A binder for the antibiotic biosynthesis monooxygenase from Alphaproteobacteria faced a mixed chemical problem at this site: covering strands rich in aliphatic and aromatic side chains while accommodating the charged and polar groups around them. Nothing here was measured; the structures were predicted, and every binding outcome was inferred from them.

Target sequence: MADDRGPVLILIEYRIAQRDRAAFLSALERLSHARRRDGAYSWGVTEDAADPEIIVEWFMVESWAEHLRQHRRVSHADADVQGEVRRFHLSDDGPTVRHFLAVHARHGQTDR

Starting binder, a 64-residue minibinder: MSEEEEKLQKRARSLALAIAEHMFKTGTAEKFIPGVKTLEELVGFLESQFMPAFLEQHEKRKKQ

Here is the predicted structure of the unmutated complex.
């Protein structure tokens, strides 16, 4: 059975030279279409207020298992756009990716 | 709290606010956290999730 835990908030942190920002954001917007086809339903981009070279792409997916199933149908063209986006990142290690599960059934309410 | 930790917390709060505002604007906040009522509740939750991650990344860079 698929793991239906979710939703999952995905954050991807990039470091981008300021001279490349416009081209990077254009490429990232094109990648957003693939993200939405893979199940993203709240997609956005945020610049770090203290360091404008840090840009965070973020989006939500309904569940991790469903995201992986849809991702297997990604075309080669989508992979090319993803590669283009990653080439802007100023580290050979790639951008930092983090996943956050919404783990409690009620927001902010815990038995403490 | 050190200056570095305060800087990281400011970054976490700023990101949390941007995301929370978008989730409420698009009607997806309750999908992420069922029953969430206010922007402040969602910002607090997101910040609490982001801060440990940012601290871990910060410590990792210091060791490199």
């Amino acid at each position: 059975m698929a793991d239906d835990r979710g939703p999952v908030l995905i954050l991807i942190e990039y470091r981008i030279a300021q001279r490349d920002r416009a081209a990077f954001l254009s490429a990232l917007e094109r990648l957003s279409h693939a993200r939405r086809r893979d199940g993203a339903y709240s997609w956005g981009v945020t610049e770090d207020a203290a360091d404008p070279e840090i840009i965070v792409e973020w989006f939500m997916v309904e569940s991790w298992a469903e995201h992986l199933r849809q991702h297997r149908r990604v075309s080669h063209a989508d992979a090319d756009v993803q590669g283009e986006v990653r080439r802007f990142h100023l580290s050979d290690d790639g951008p930092t990716v983090r996943h956050f599960l919404a783990v409690h059934a009620r927001h902010g309410q815990t038995d403490r | 709290m050190s200056e570095e930790e305060e800087k990281l917390q400011k970054r976490a709060r700023s990101l949390a606010l941007a995301i929370a505002e978008h989730m409420f604007k698009t009607g997806t906040a309750e999908k992420f956290i069922p029953g969430v009522k206010t922007l402040e509740e969602l910002v607090g939750f997101l910040e609490s999730q982001f801060m440990p991650a940012f601290l871990e990344q910060h410590e990792k860079r210091k060791k490199q």

In the starting model, the binder's first helix lay across target T46, V56 and W58, its second met target L9 and the neighboring loops, and its third covered target R98 and F100. Each mutation was made in the binder and compared with the parent sequence, the best design up to that point.

Round 1 changed L to R at position 46, and predicted binding was weaker. The leucine, in helix 3, had only grazed target L9, yet the variant could not be placed reliably on the target. A charge may have been costly beside this nonpolar patch.

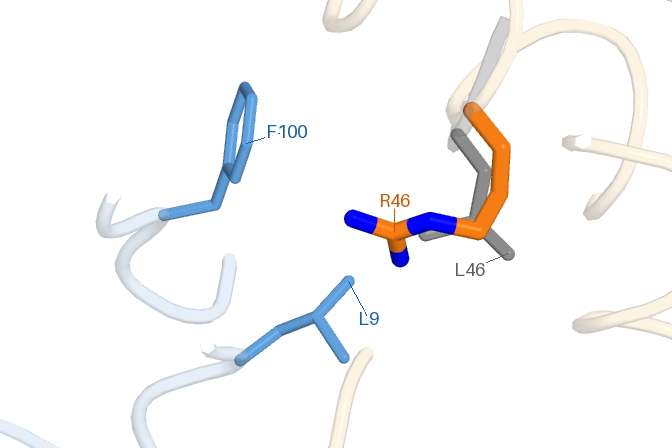
L to R at position 46 near target L9 and F100, with the old side chain gray, the new one orange and target residues blue. Each close-up shows one of several predicted models, with close polar atoms joined by dashes; the discussion ignores those that don't recur across predictions.

In round 2, A to S at position 53 was predicted to boost binding greatly. The alanine in helix 3 had rested against target R98 and F100, with a backbone hydrogen bond to R98. Serine also hydrogen-bonded to R98, and its small hydroxyl plausibly suited that polar neighbor. Elsewhere, binder I19 and M23 reached target L9 and binder F32 reached target F100, suggesting a closer overall fit. This variant became the parent sequence.

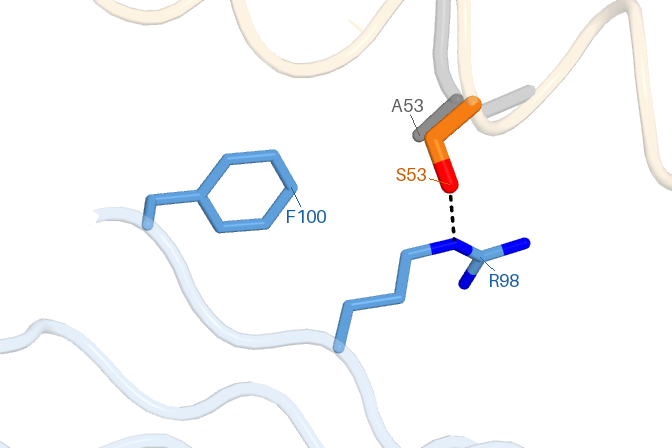
A to S at position 53, with target R98 and F100.

Round 3 combined R to S at position 11, F to K at position 32 and F to M at position 50, and predicted binding was much weaker. In the parent, R11 formed a salt bridge with target D48, F32 nestled among target L9, M60, F100, L101 and A102, and F50 covered target L9, L11 and F100. No dependable complex emerged, and the loss could not be assigned to any one mutation.

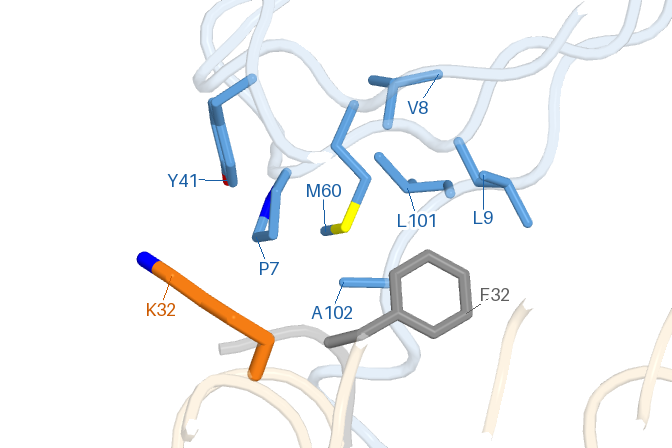
F to K at position 32, overlaid on the parent's pose, with target residues including L9, M60 and A102.

Round 4 brought I to F at position 19, H to Y at position 22 and T to S at position 26, which sharply reduced predicted binding. Along helix 1, I19 had touched target L9 and W58, H22 had met target S42 and W58, and T26 had brushed target S42. The variant's placement was uncertain; larger rings may have crowded the surface around W58.

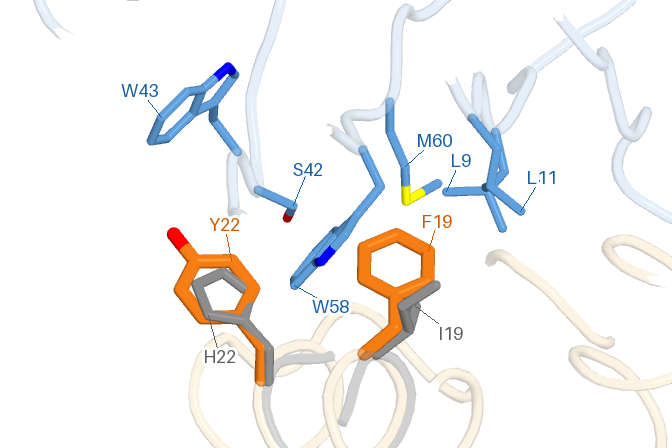
I to F at position 19 and H to Y at position 22, overlaid on the parent's pose, near target L9, S42 and W58.

With I to V at position 19 in round 5, predicted binding was far weaker. Valine still touched target L9 and W58, but the backbone hydrogen bond between binder F32 and target V103 disappeared, and a new salt bridge from binder R11 to target E13 did not compensate. Isoleucine's extra carbon may have helped seat the whole binder.

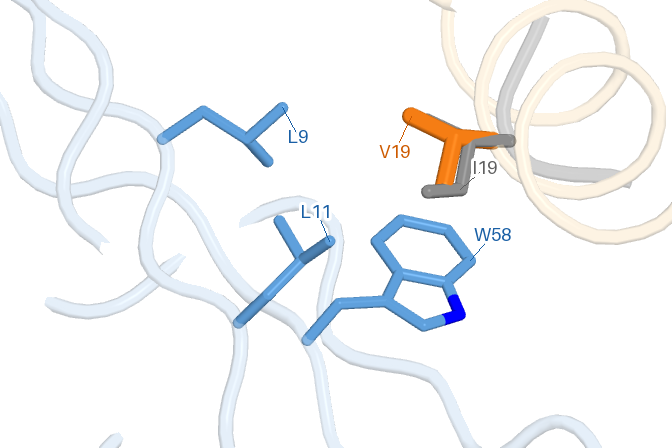
I to V at position 19, with target L9, L11 and W58.

Round 6, L to Q at position 15, was predicted to diminish binding. Leucine had spanned target T46 and V56, whereas glutamine kept only V56, and binder F32 lost its contacts with target F100 and V103. A polar amide was probably a poorer cover for this strand surface.

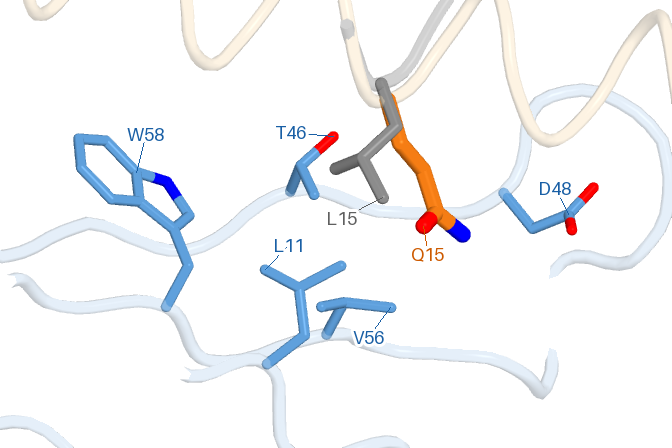
L to Q at position 15, with target T46, V56 and nearby residues.

Round 7 made three mutations, L to I at position 15, F to L at position 45 and F to W at position 54, and predicted binding was reduced. Isoleucine kept target V56 but lost T46, and L45 gave up the phenylalanine's contact with target V103. W54 stayed against target R98 and added a hydrogen bond to target E13, but the F32 backbone bond was lost again. The individual effects could not be separated.

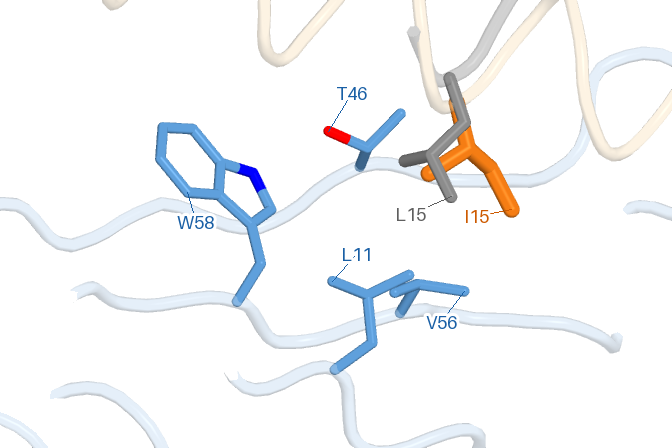
L to I at position 15, with target L11, T46, V56 and W58.

In round 8, T to I at position 28, F to K at position 32 and S to A at position 53 left predicted binding much weaker. T28 had touched target Y41 and hydrogen-bonded to target S42, which an isoleucine side chain could not do. The variant also put a charge at the nonpolar F32 site and undid round 2. Any of these might explain why it found no settled binding mode.

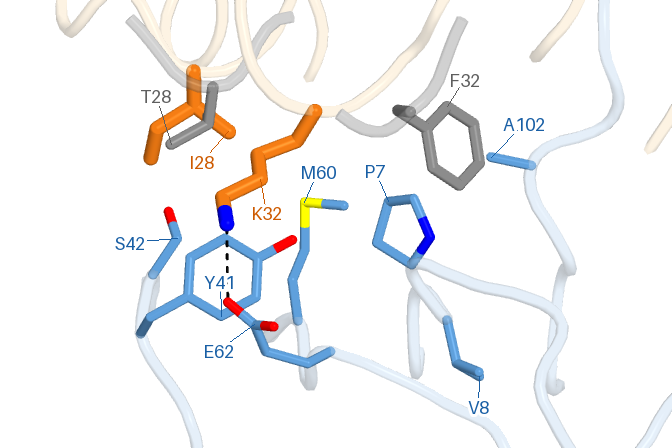
T to I at position 28 and F to K at position 32, near target Y41, S42 and M60.

P to V at position 34, in round 9, was predicted to diminish binding greatly. This loop residue merely shifted from skimming target V103 to skimming H104, but binder M23, T28 and F32 lost contacts with target L9, S42 and F100, respectively. Proline's constrained backbone may have held the neighboring helices in place.

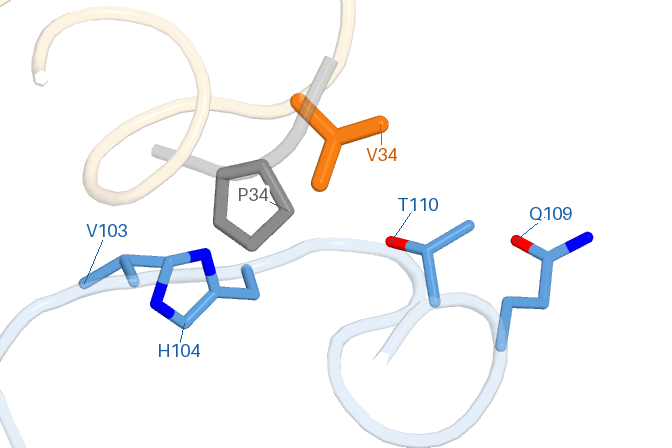
P to V at position 34, with target V103, H104, Q109 and T110.

Round 10 replaced Q with L at position 57, and predicted binding fell steeply. The glutamine, in helix 3, had been only loosely in touch with target T96 and R98, and the variant gave no trustworthy complex. Leucine may have suited this polar edge poorly, although such light contacts did not explain so large a loss.

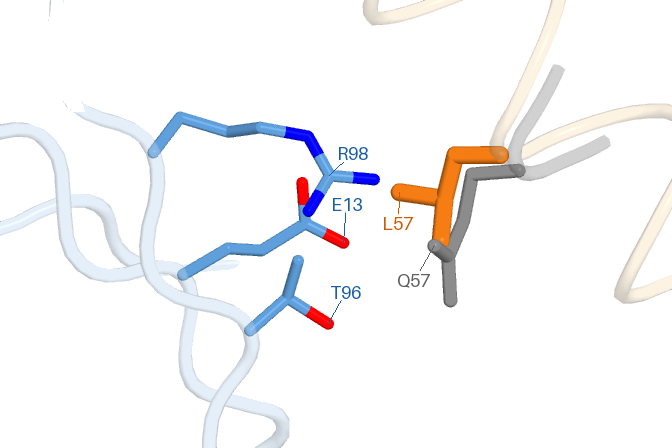
Q to L at position 57, with target E13, T96 and R98.

Round 11 tried F to W at position 54 alone, and predicted binding was far weaker. Phenylalanine had leaned on target R98; with tryptophan, the binder could not be reliably positioned. Bulk was a possible cause, but W54 had been accommodated in round 7, so its effect seemed to depend on the surrounding residues.

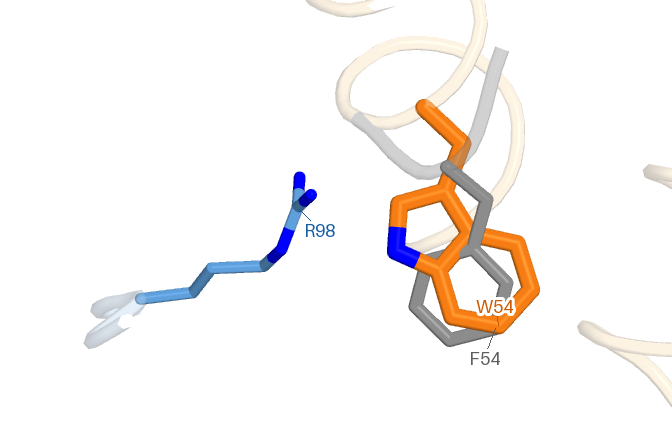
F to W at position 54, beside target R98.

Round 12 changed H to N at position 22, and predicted binding improved. Asparagine touched target S42 and W58, as histidine had. Further along helix 1, K7 gained contact with target A50, while R11 met target I54 and formed a salt bridge with target E13. The smaller polar side chain may have let the helix settle more closely. The mutation was carried forward.

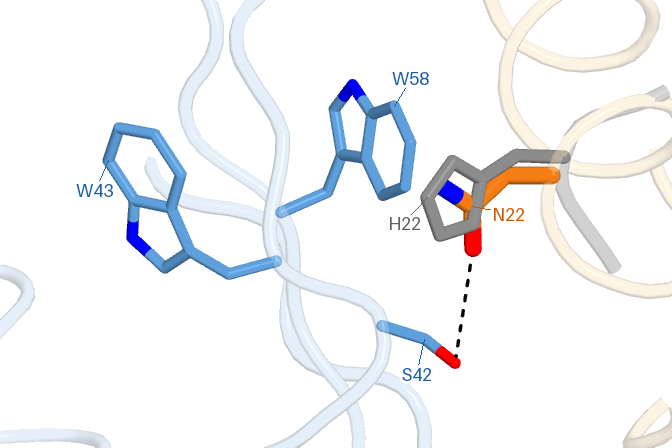
H to N at position 22, with target S42, W43 and W58.

In round 13, K to E at position 10, L to Q at position 15 and P to L at position 34 greatly reduced predicted binding. K10 had no lasting target contact, L15 covered target T46 and V56, and P34 now rested on target H104. The complex became uncertain, consistent with the earlier losses at positions 15 and 34, though no mutation was isolated.

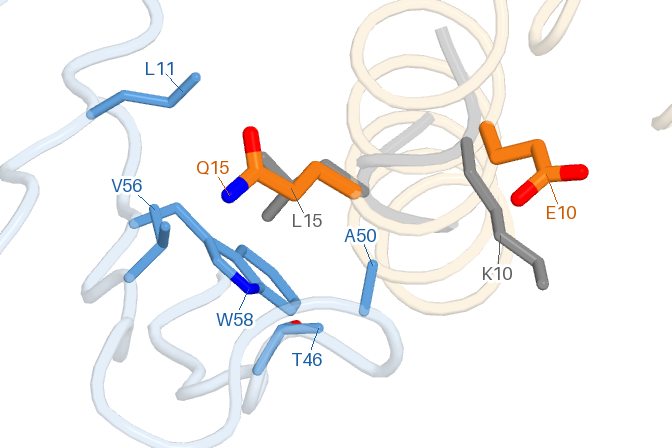
K to E at position 10 and L to Q at position 15, overlaid on the parent's pose, near target T46, A50 and V56.

With F to Y at position 32 in round 14, predicted binding was much weaker. Tyrosine kept target L9, M60 and A102, reached P7 and hydrogen-bonded to the backbone of target F100. However, it lost the nonpolar contacts with target F100 and L101 and the backbone bond to V103. Satisfying the hydroxyl apparently displaced the ring.

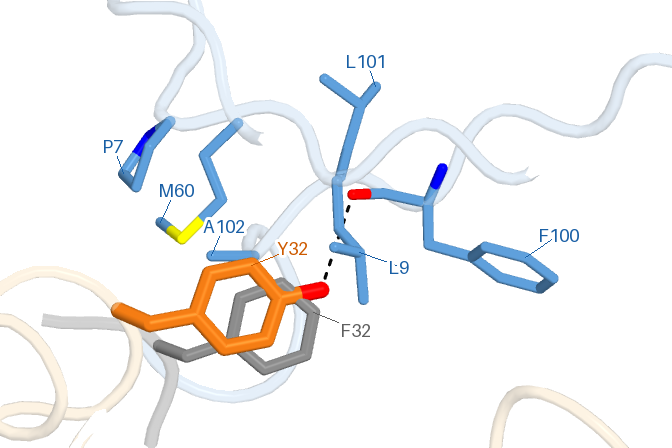
F to Y at position 32, with target P7, L9, M60, F100, L101 and A102.

Round 15 introduced K to Q at position 31, I to V at position 33 and Q to E at position 57, and predicted binding was stronger. Q31 traded lysine's salt bridge with target E62 for contact with target P7 and a hydrogen bond to target Y41. V33 met target V103 more lightly than isoleucine had. Q57 had by then been hydrogen-bonding to target T96 and R98, whereas E57 only approached them, though its charge may have complemented R98. No single mutation could be credited, and all three entered the parent sequence.

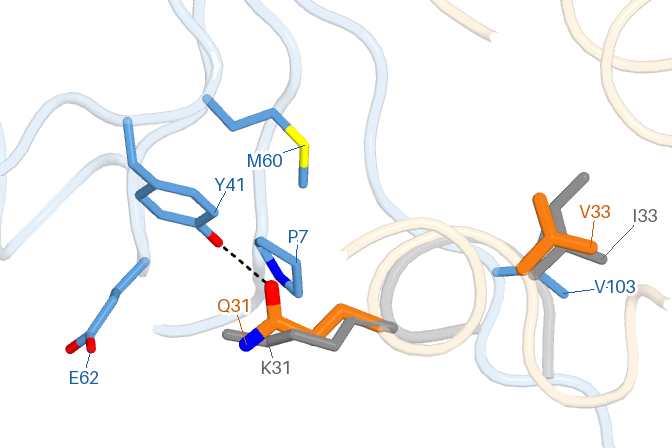
K to Q at position 31 and I to V at position 33, near target P7, Y41, E62 and V103.

Round 16 combined E to K at position 3, T to D at position 26 and F to H at position 32, and was predicted to diminish binding severely. E3 had made no persistent target contact, T26 had hydrogen-bonded to target S42, and F32 had filled the nonpolar site by target L9 and M60. The variant's position on the target was unresolved.

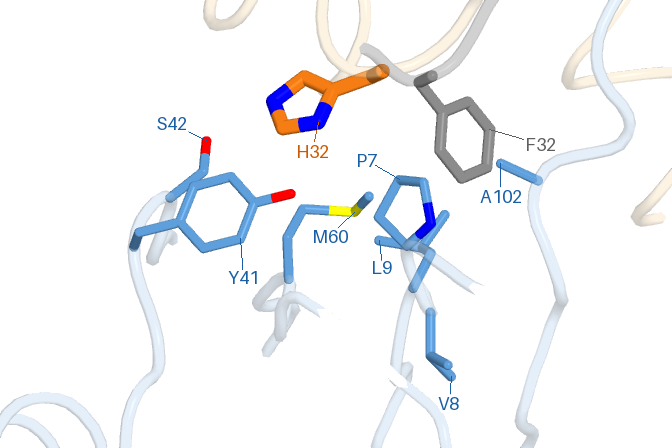
F to H at position 32, with target residues including L9, Y41, M60 and A102.

In round 17, F to H at position 32 on its own made predicted binding far weaker. Again no credible complex formed, so this mutation was enough to account for the previous loss. The smaller, polar ring probably matched the target's hydrophobic side chains poorly.

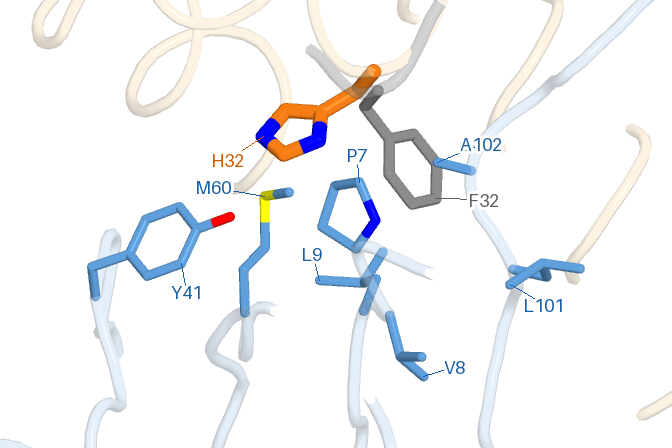
F to H at position 32, overlaid on the parent's pose, near target L9, M60, L101 and A102.

Round 18 changed S to N at position 14, F to H at position 32 and F to V at position 50, and predicted binding was greatly reduced. S14 had just reached target T46, while F50 had covered target L9, L11 and F100. Because H32 alone had already unsettled the complex, the same result here revealed little about the other mutations.

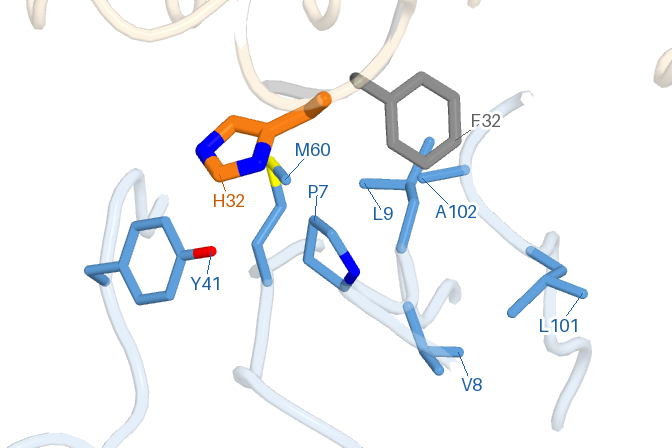
F to H at position 32 in the triple variant, overlaid on the parent's pose, near target P7, L9 and M60.

Round 19 put M in place of F at position 32, and predicted binding was much weaker. Methionine preserved contact with target L9, F100 and A102 and the backbone bond to V103, but lost M60 and L101. Binder R11 and R61 also ended up near like charges, target R98 and R15, respectively. Hydrophobicity alone seemed insufficient without phenylalanine's broad, rigid ring.

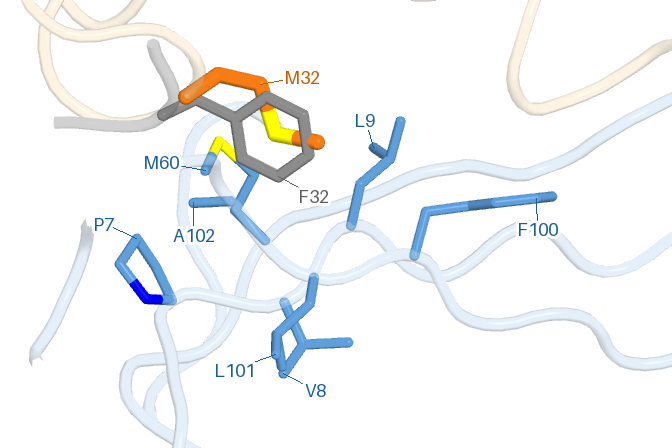
F to M at position 32, with target residues including L9, M60, F100 and L101.

The best design overall came from round 15 and carried N22, Q31, V33, S53 and E57. Its interface was modelled with confidence, and its predicted binding was far stronger than that of the starting binder.

Final sequence: MSEEEEKLQKRARSLALAIAENMFKTGTAEQFVPGVKTLEELVGFLESQFMPSFLEEHEKRKKQ

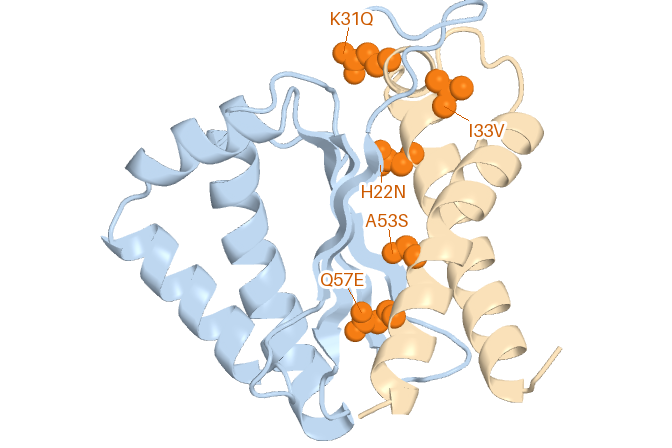
The final complex, with the target pale blue, the binder pale orange and side chains that differ from the start as orange spheres.

The predictions favored a closely fitted nonpolar center. That meant phenylalanine at binder position 32 against target L9, M60 and F100 to A102, with its backbone bonded to V103, isoleucine at 19 against target L9 and W58, and leucine at 15 over target T46 and V56. Binder F50 also covered this surface, although it was never mutated alone.

Around that center, they favored small polar side chains: serine at 53 beside target R98 and asparagine at 22 beside target S42 and W58. Binder R11 paired with target E13 and D48, T26 and T28 with target S42, and Q31 with target Y41, though their separate contributions remained unknown. The predictions argued against polar or flexible replacements at 32, valine at 19, glutamine at 15, arginine at 46, tryptophan at 54, leucine at 57 and loss of the loop proline at 34.